Interviewer: What is the target?

Designer: It is the archaeal 50S ribosomal protein L30, part of the large ribosomal subunit. The binder is a nanobody.

Interviewer: These are the sequences, each numbered sequentially along its chain, with no antibody scheme.

Target: MYAVIRIRGTVSVKPDTRKTLEYLNLRRANNLSIWPETNQFKKAIKKIEPMVTFGKIDEETLTKLIEKRGKMIEGKLDTKKIVAELKNGKSANEVGLVNCFTLSPPKKGFERKGVKKPYNLGGAYGDRKEKINELIMRMI

Starting nanobody: QVQLVESGGALVQPGGSLRLSCAASGFTHDILLVRWYRQAPGKEREWVAGMDVMTGKTSYEDSVKGRFTISRDDARNTVYLQMNSLKPEDTAVYYCNVDSDRDYWGQGTQVTVSS

Backbone model:
Amino acid sequence: MYAVIRIRGTVSVKPDTRKTLEYLNLRRANNLSIWPETNQFKKAIKKIEPMVTFGKIDEETLTKLIEKRGKMIEGKLDTKKIVAELKNGKSANEVGLVNCFTLSPPKKGFERKGVKKPYNLGGAYGDRKEKINELIMRMI
Amino acid sequence: QVQLVESGGALVQPGGSLRLSCAASGFTHDILLVRWYRQAPGKEREWVAGMDVMTGKTSYEDSVKGRFTISRDDARNTVYLQMNSLKPEDTAVYYCNVDSDRDYWGQGTQVTVSS
């Protein structure tokens, strides 16, 4: 399961990029959404890579994210039940979890080279693999 | 100032129908969720129906599935609850709930189902 965080705001984006961000529930900076690792997801993420950072979310971080920021259509949040269902391969939509988490800006900010440089070059955007978890913990 | 105003509550016979409305105004943030709750005398407030505004996905409490329908008119910023095949156990004050930057609640509208 991947977590995707939008890290750049409403700066001029191409229509196709904006449509893909909306498809992934990333309408504003600091929005996070979670997705299964499918070919469709992989194609979508490539289109928006300069606007986001992403990686595989672990169970500890997923649990904390849902505890602090989770919202249910039903209104009552049972974090243990929801995490178990997501681990069994159900989507956020299938379990009634709102798949858009509004996060705070990260404590201590983003990487030194900023949001316009890729993670592998010392910036913030793109695939940060398991490092997504520590970023999420600084934003919840 | 954010306000939610419910209307449409009435006295109705078993088997009847009602449509509740919730007019929303004063929102400056995106609306994420719209929900209906109800509270019968002497009971805790319970969730009845909800809608994820981004996806349009709806969900219902088991006892109202197939009888109640939540909907939203984006242009009018109004949430509805269509209630069909009403039963005496549906008697309650019905509350509109909207989640945006925080939870907002209306003051409620009384629905009474009595023969």
């Amino acid at each position: 399961m991947y977590a995707v965080i939008r890290i750049r705001g409403t700066v001029s984006v191409k229509p196709d990029t904006r449509k893909t961000l909306e498809y992934l529930n990333l309408r504003r900076a600091n929005n996070l959404s979670i997705w299964p690792e499918t070919n469709q997801f992989k194609k979508a993420i490539k289109k928006i890579e300069p606007m986001v950072t992403f990686g595989k979310i672990d169970e500890e971080t997923l649990t904390k994210l849902i505890e602090k920021r989770g919202k249910m259509i039903e209104g009552k949040l049972d974090t243990k039940k929801i995490v178990a269902e997501l681990k069994n391969g159900k989507s956020a939509n299938e379990v009634g979890l709102v798949n858009c988490f509004t996060l705070s800006p990260p404590k201590k900010g983003f990487e030194r080279k900023g949001v316009k440089k890729p993670y592998n070059l010392g910036g913030a955007y793109g695939d940060r693999k398991e490092k997504i978890n520590e970023l999420i913990m600084r934003m919840i | 100032q954010v306000q939610l105003v419910e209307s449409g509550g009435a006295l109705v016979q078993p088997g009847g129908s009602l449509r509740l409305s919730c007019a929303a105004s004063g929102f400056t943030h995106d609306i994420l969720l719209v929900r209906w709750y109800r509270q019968a005398p002497g009971k805790e407030r319970e969730w009845v129906a909800g809608m994820d505004v981004m996806t349009g996905k709806t969900s219902y409490e088991d006892s109202v599935k197939g009888r109640f329908t939540i909907s939203r008119d984006d242009a009018r910023n109004t949430v509805y609850l269509q209630m069909n095949s009403l039963k005496p156990e549906d008697t309650a004050v019905y509350y509109c709930n909207v989640d945006s930057d925080r939870d907002y609640w209306g003051q409620g509208t009384q629905v009474t189902v009595s023969s």

Where is the site?

Designer: It is mostly loops, around the target's K71 to G75 and N93 to C100, with N25 and R28 alongside. The nanobody's L33, W47, D52 and K57 gather around the target's I73, while its D30 and D99 form salt bridges with the target's R28 and K71. All structures and shifts in binding here come from prediction, not measurement.

Interviewer: What happens in round one, with the nanobody's L33->Q in CDR1 and T55->V in CDR2?

Designer: Predicted binding is far weaker, and no reliable pose emerges. L33 rests against the target's I73 and V98, whereas T55 only grazes its N93. A polar amide probably suits that hydrophobic patch poorly, though neither change is tested alone.

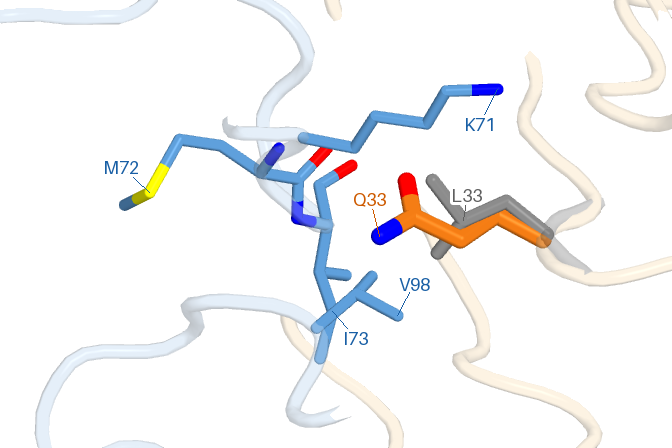
L33->Q overlaid on the earlier pose near target K71, M72, I73 and V98, with the old side chain gray, the new one orange and target residues blue. Dashes in these pictures mark polar contacts in a single prediction; the text follows the consensus of the predictions, so the two can differ.

Interviewer: Round two pairs H29->G in CDR1 with D99->N in CDR3.

Designer: This is expected to enhance affinity. Position 29 has no lasting contact either way. At 99, the salt bridge to the target's K71 becomes a hydrogen bond, and the packing stays. A neutral amide may be easier to bury than a charge, or glycine may relax CDR1. Both changes carry forward in the best design so far.

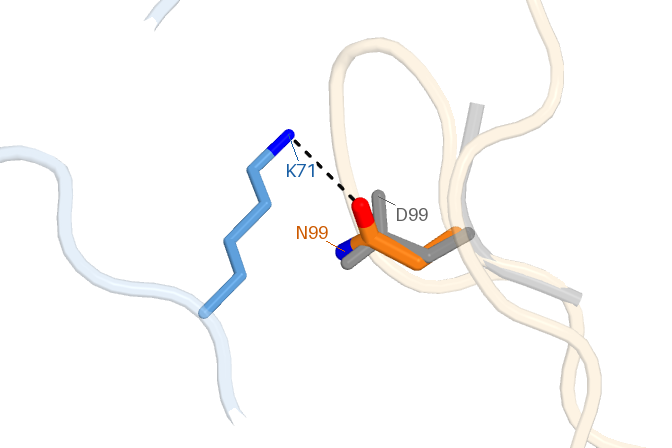
D99->N beside target K71.

Interviewer: How about L33->H with S59->I, in CDR2?

Designer: That variant is expected to be a far weaker binder, and it cannot be placed with confidence. L33 by now lies against the target's K71, M72, I73 and V98, while S59 merely brushes I73. A polar ring may fit badly in leucine's place, but the bulkier residue at 59 could contribute.

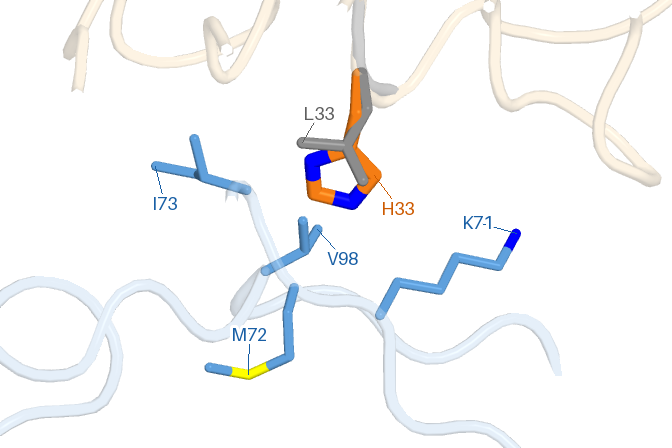
L33->H overlaid on the earlier pose near target K71, M72, I73 and V98.

Interviewer: And K57->L on its own?

Designer: It is inferior by the score. Leucine touches the target's I73 and N93, just as lysine does. The nanobody's Y37 gains a hydrogen bond to the target's E74 backbone, but L33 loses touch with K71 and M72. Lysine's reach or charge may help seat the nanobody, and it stays.

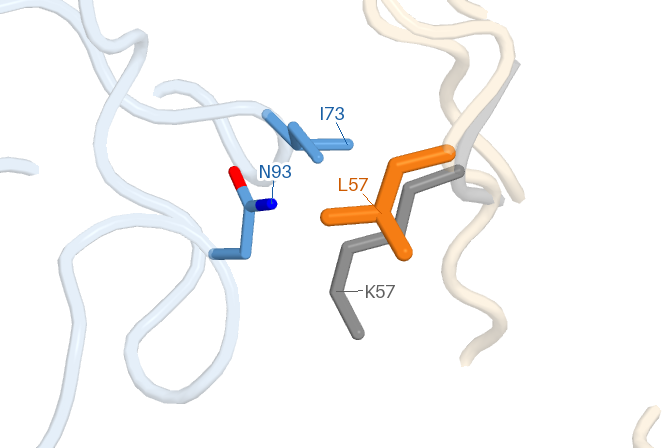
K57->L beside target I73 and N93.

Interviewer: Round five is D103->E, in CDR3.

Designer: Predicted binding is stronger, so this becomes the best design so far. Neither acid contacts the target steadily, and any effect seems indirect. The nanobody's L32 now meets the target's C100, K57 hydrogen-bonds to the N93 backbone, and R35 switches a backbone bond from I73 to E74. The nanobody's N99 and S100 lose their hydrogen bonds to the target's K71. The contacts don't reveal why this exchange helps.

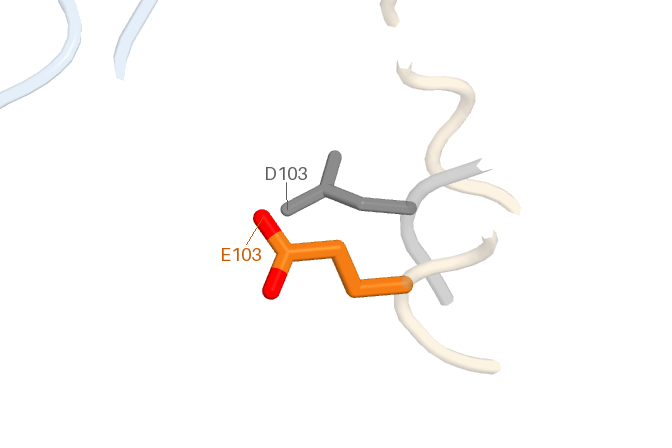
D103->E, with no target residue near enough to draw.

Interviewer: What do L33->I and K57->R do together?

Designer: They are expected to reduce affinity sharply. Arginine keeps the bond to the target's N93 backbone, but isoleucine holds only K71 and V98, letting go of M72 and I73. The nanobody's L32 also leaves the target's C100. Isoleucine branches closer to the backbone than leucine, so shape may matter here as well as hydrophobicity, although arginine could share the blame.

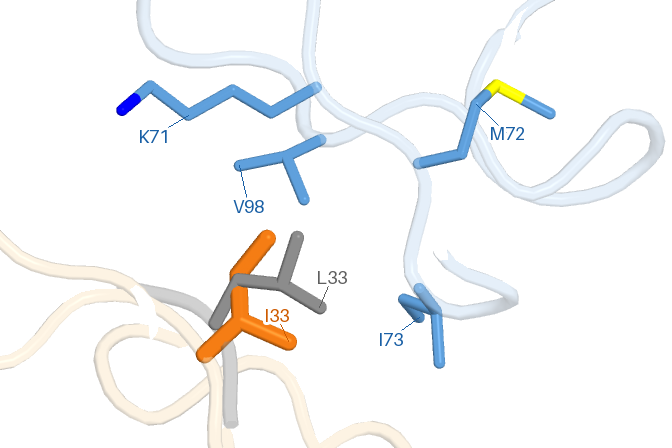
L33->I beside target K71, M72, I73 and V98.

Interviewer: Round seven combines D30->E, in CDR1, with K57->Y.

Designer: The pair is far inferior by the score. Glutamate preserves the salt bridge to the target's R28. Tyrosine lies against I73 and N93 but lacks lysine's hydrogen bond to the N93 backbone, and the nanobody's L32 and Y37 come away from the target's C100 and G75. A rigid ring seems a poor substitute for a flexible amine, though the longer acid isn't cleared.

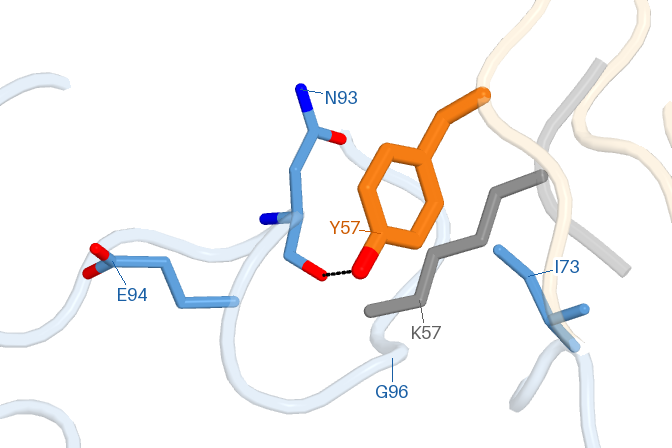
K57->Y beside target I73, N93, E94 and G96.

Interviewer: What about L32->D in CDR1, plus S59->L?

Designer: Predicted binding is about the same. Aspartate trades leucine's packing on the target's K71 and C100 for salt bridges to R27 and K71, and L59 settles against I73. Meanwhile the nanobody's R35 and K57 lose their bonds to the target's E74 and N93 backbones. Gains and losses may cancel, and neither change is kept.

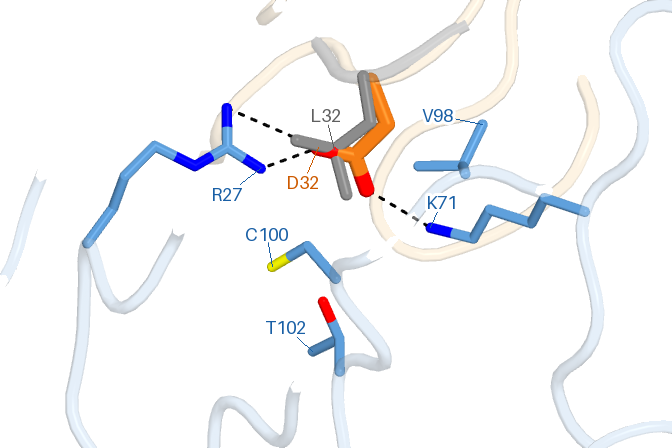
L32->D beside target R27, K71, V98, C100 and T102.

Interviewer: And L32->D with M54->N, in CDR2?

Designer: This is expected to be a much weaker binder. D32 now bridges only to the target's K71. Methionine packs against the target's N25 and C100, whereas asparagine keeps C100, loses N25 and hydrogen-bonds to R27. Since D32 is tolerated in the previous round, suspicion falls on the shorter, polar residue at 54, though L59 is also absent here.

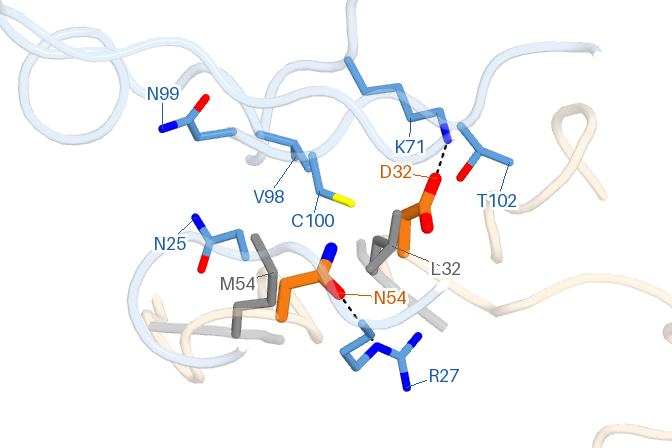
M54->N and L32->D beside target N25, R27, K71 and C100.

Interviewer: Round ten has G29->N and K57->E.

Designer: Predicted binding is much weaker, with no dependable pose. G29 scarcely reaches the target's R28, while K57 donates a hydrogen bond to the N93 backbone. Glutamate cannot do that, and it brings negative charge near the target's E94. That is a plausible cause, though asparagine might also disturb CDR1.

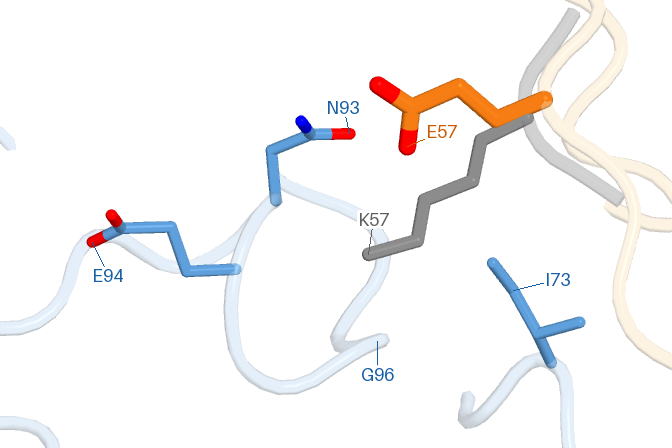
K57->E overlaid on the earlier pose near target I73, N93, E94 and G96.

Interviewer: How do M54->L and S59->K fare?

Designer: They are expected to enhance affinity, and both join the best design so far. Where serine hardly touches the target's I73 and E74, lysine lies along both and forms a salt bridge with E74. Leucine keeps the target's N25 but gives up C100, and the nanobody's D52 picks up V98. The new charge pair is an appealing explanation, but the credit can't be divided.

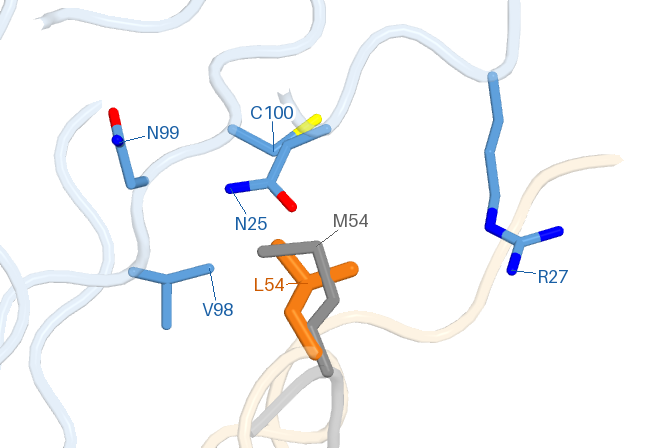
M54->L beside target N25, R27, V98, N99 and C100.

Interviewer: What if that position then goes L54->G?

Designer: The result is far inferior by the score. Glycine only skims the target's N25 and R27, and the nanobody's L32 and L33 lose packing on K71, with L33 also leaving M72. A new bond from D52 to the target's N99 backbone doesn't compensate. This change stands alone, so a substantial side chain at 54 appears to support the neighboring contacts too.

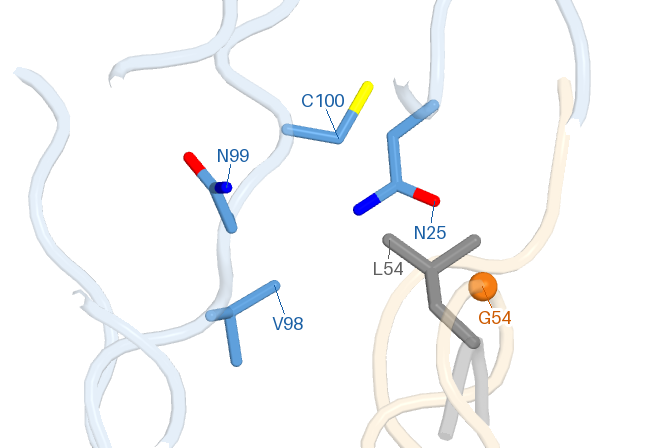
L54->G beside target N25, V98, N99 and C100.

Interviewer: Round thirteen changes the nanobody by L32->Y and N99->K.

Designer: That is expected to reduce affinity greatly, and the pose becomes uncertain. Both original residues lean on the target's K71, with L32 also reaching C100. Lysine could repel K71, and tyrosine could crowd it. Either might be responsible.

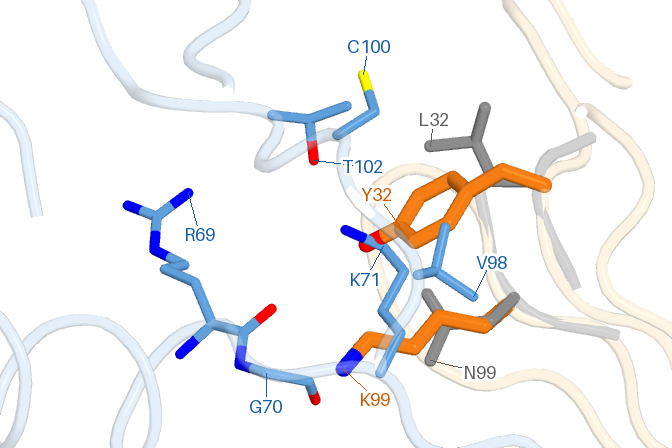
L32->Y and N99->K overlaid on the earlier pose near target K71, V98, C100 and T102.

Interviewer: And S100->Y alone, in CDR3?

Designer: Predicted binding is weaker. Serine and tyrosine both make only glancing contact with the target's K71 and T102, so the ring adds bulk without useful packing. The contacts don't explain the decline, and serine stays.

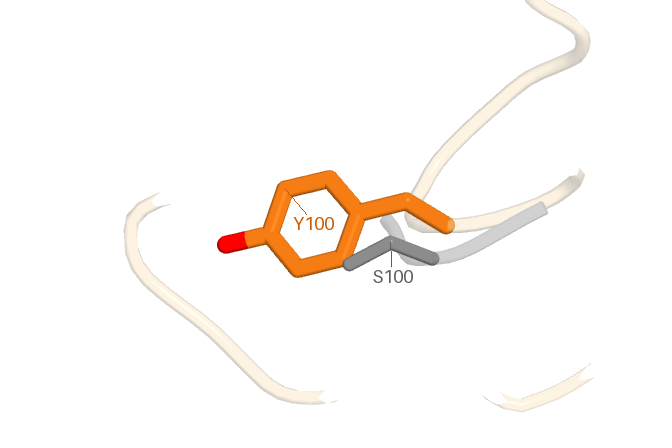
S100->Y, with no target residue near enough to draw.

Interviewer: What does G29->A do?

Designer: It is about level by the score. Glycine faintly touches the target's R28, and alanine has no steady contact. This peripheral position seems to have room for a methyl group, but the best design so far keeps glycine.

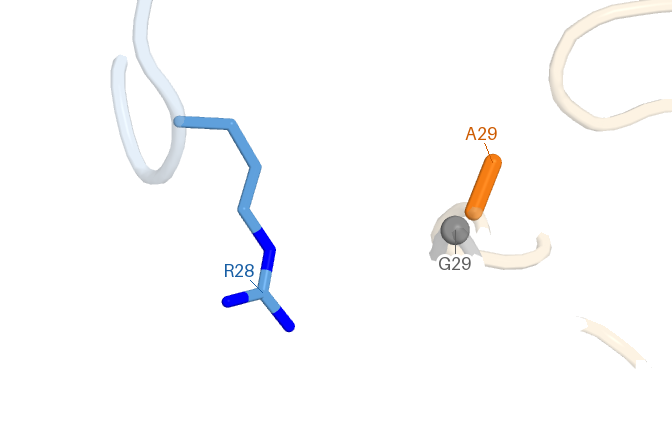
G29->A near target R28.

Interviewer: Round sixteen is G50->L, in CDR2.

Designer: It is expected to be a far weaker binder, with no trustworthy pose. G50 sits just within reach of the target's I73, which the nanobody's W47 and D52 already contact. Glycine probably leaves room for I73, and leucine would intrude on that space.

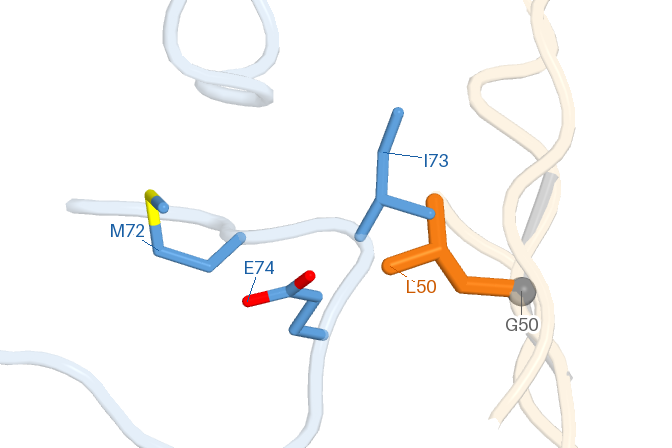
G50->L overlaid on the earlier pose near target M72, I73 and E74.

Interviewer: What about L33->H together with K57->L?

Designer: Predicted binding is far weaker, and no convincing pose is found. The pair replaces the leucine that packs on the target's K71, M72, I73 and V98, and the lysine that bonds to its N93 backbone. K57->L alone is a smaller setback in an earlier design, which suggests that histidine adds a cost of its own.

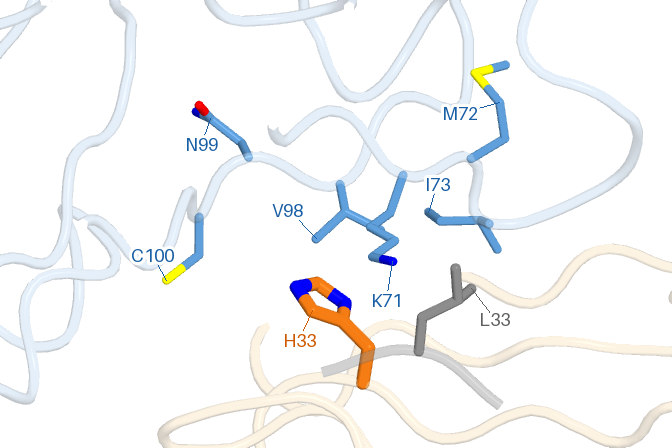
L33->H overlaid on the earlier pose near target K71, M72, I73 and V98.

Interviewer: And T28->Y with R35->Y, both in CDR1?

Designer: They are expected to reduce affinity substantially. Position 28 barely reaches the target's R28 with either side chain. R35 hydrogen-bonds to the target's M72 and E74 backbones, while tyrosine keeps only the M72 bond and rests on I73 and G75. The nanobody's D30, L32 and D52 also lose some packing. Arginine's multiple donors probably suit this exposed backbone better than a single hydroxyl, though the two changes aren't separated.

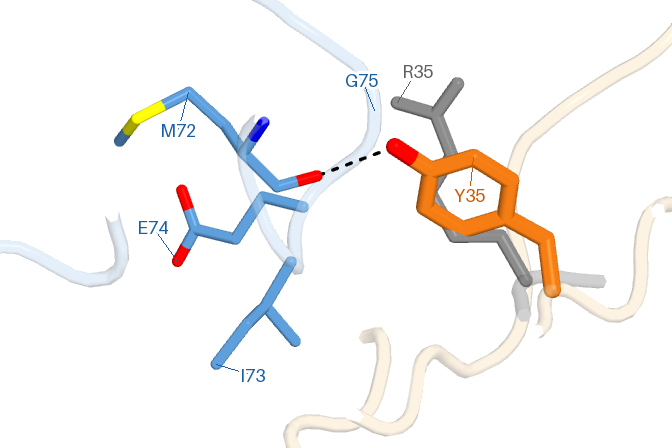
R35->Y beside target M72, I73, E74 and G75.

Interviewer: Which design comes out best overall?

Designer: The one from round eleven, carrying H29->G, M54->L, S59->K, D99->N and D103->E. It is expected to be a far stronger binder than the starting nanobody, and its interface is predicted with confidence.

Its sequence: QVQLVESGGALVQPGGSLRLSCAASGFTGDILLVRWYRQAPGKEREWVAGMDVLTGKTKYEDSVKGRFTISRDDARNTVYLQMNSLKPEDTAVYYCNVNSDREYWGQGTQVTVSS

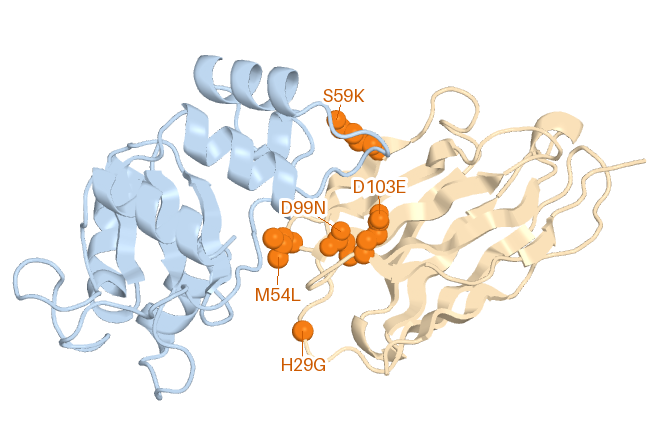
The whole final complex, with the target pale blue, the nanobody pale orange and side chains that differ from the start as orange spheres.

Interviewer: So what does this target want from a binder?

Designer: The predictions favor a close fit around the target's I73, made by the nanobody's L33, W47, D52, K57 and K59, with glycine leaving space at 50. They favor leucine at 33, a sizeable nonpolar side chain at 54 against the target's N25, and donors at 35 and 57 that reach the target's backbone. The preferred design also pairs its D30 with the target's R28 and its K59 with E74, and sets L32 and a neutral N99 against K71. Glutamate at 103 is favored without any steady contact.

The clearest things to avoid are bulk at 50 and glycine at 54, followed by leucine at 57 and tyrosine at 100. Every variant that replaces L33, K57 or R35 has weaker predicted binding, although most of that evidence comes from paired changes.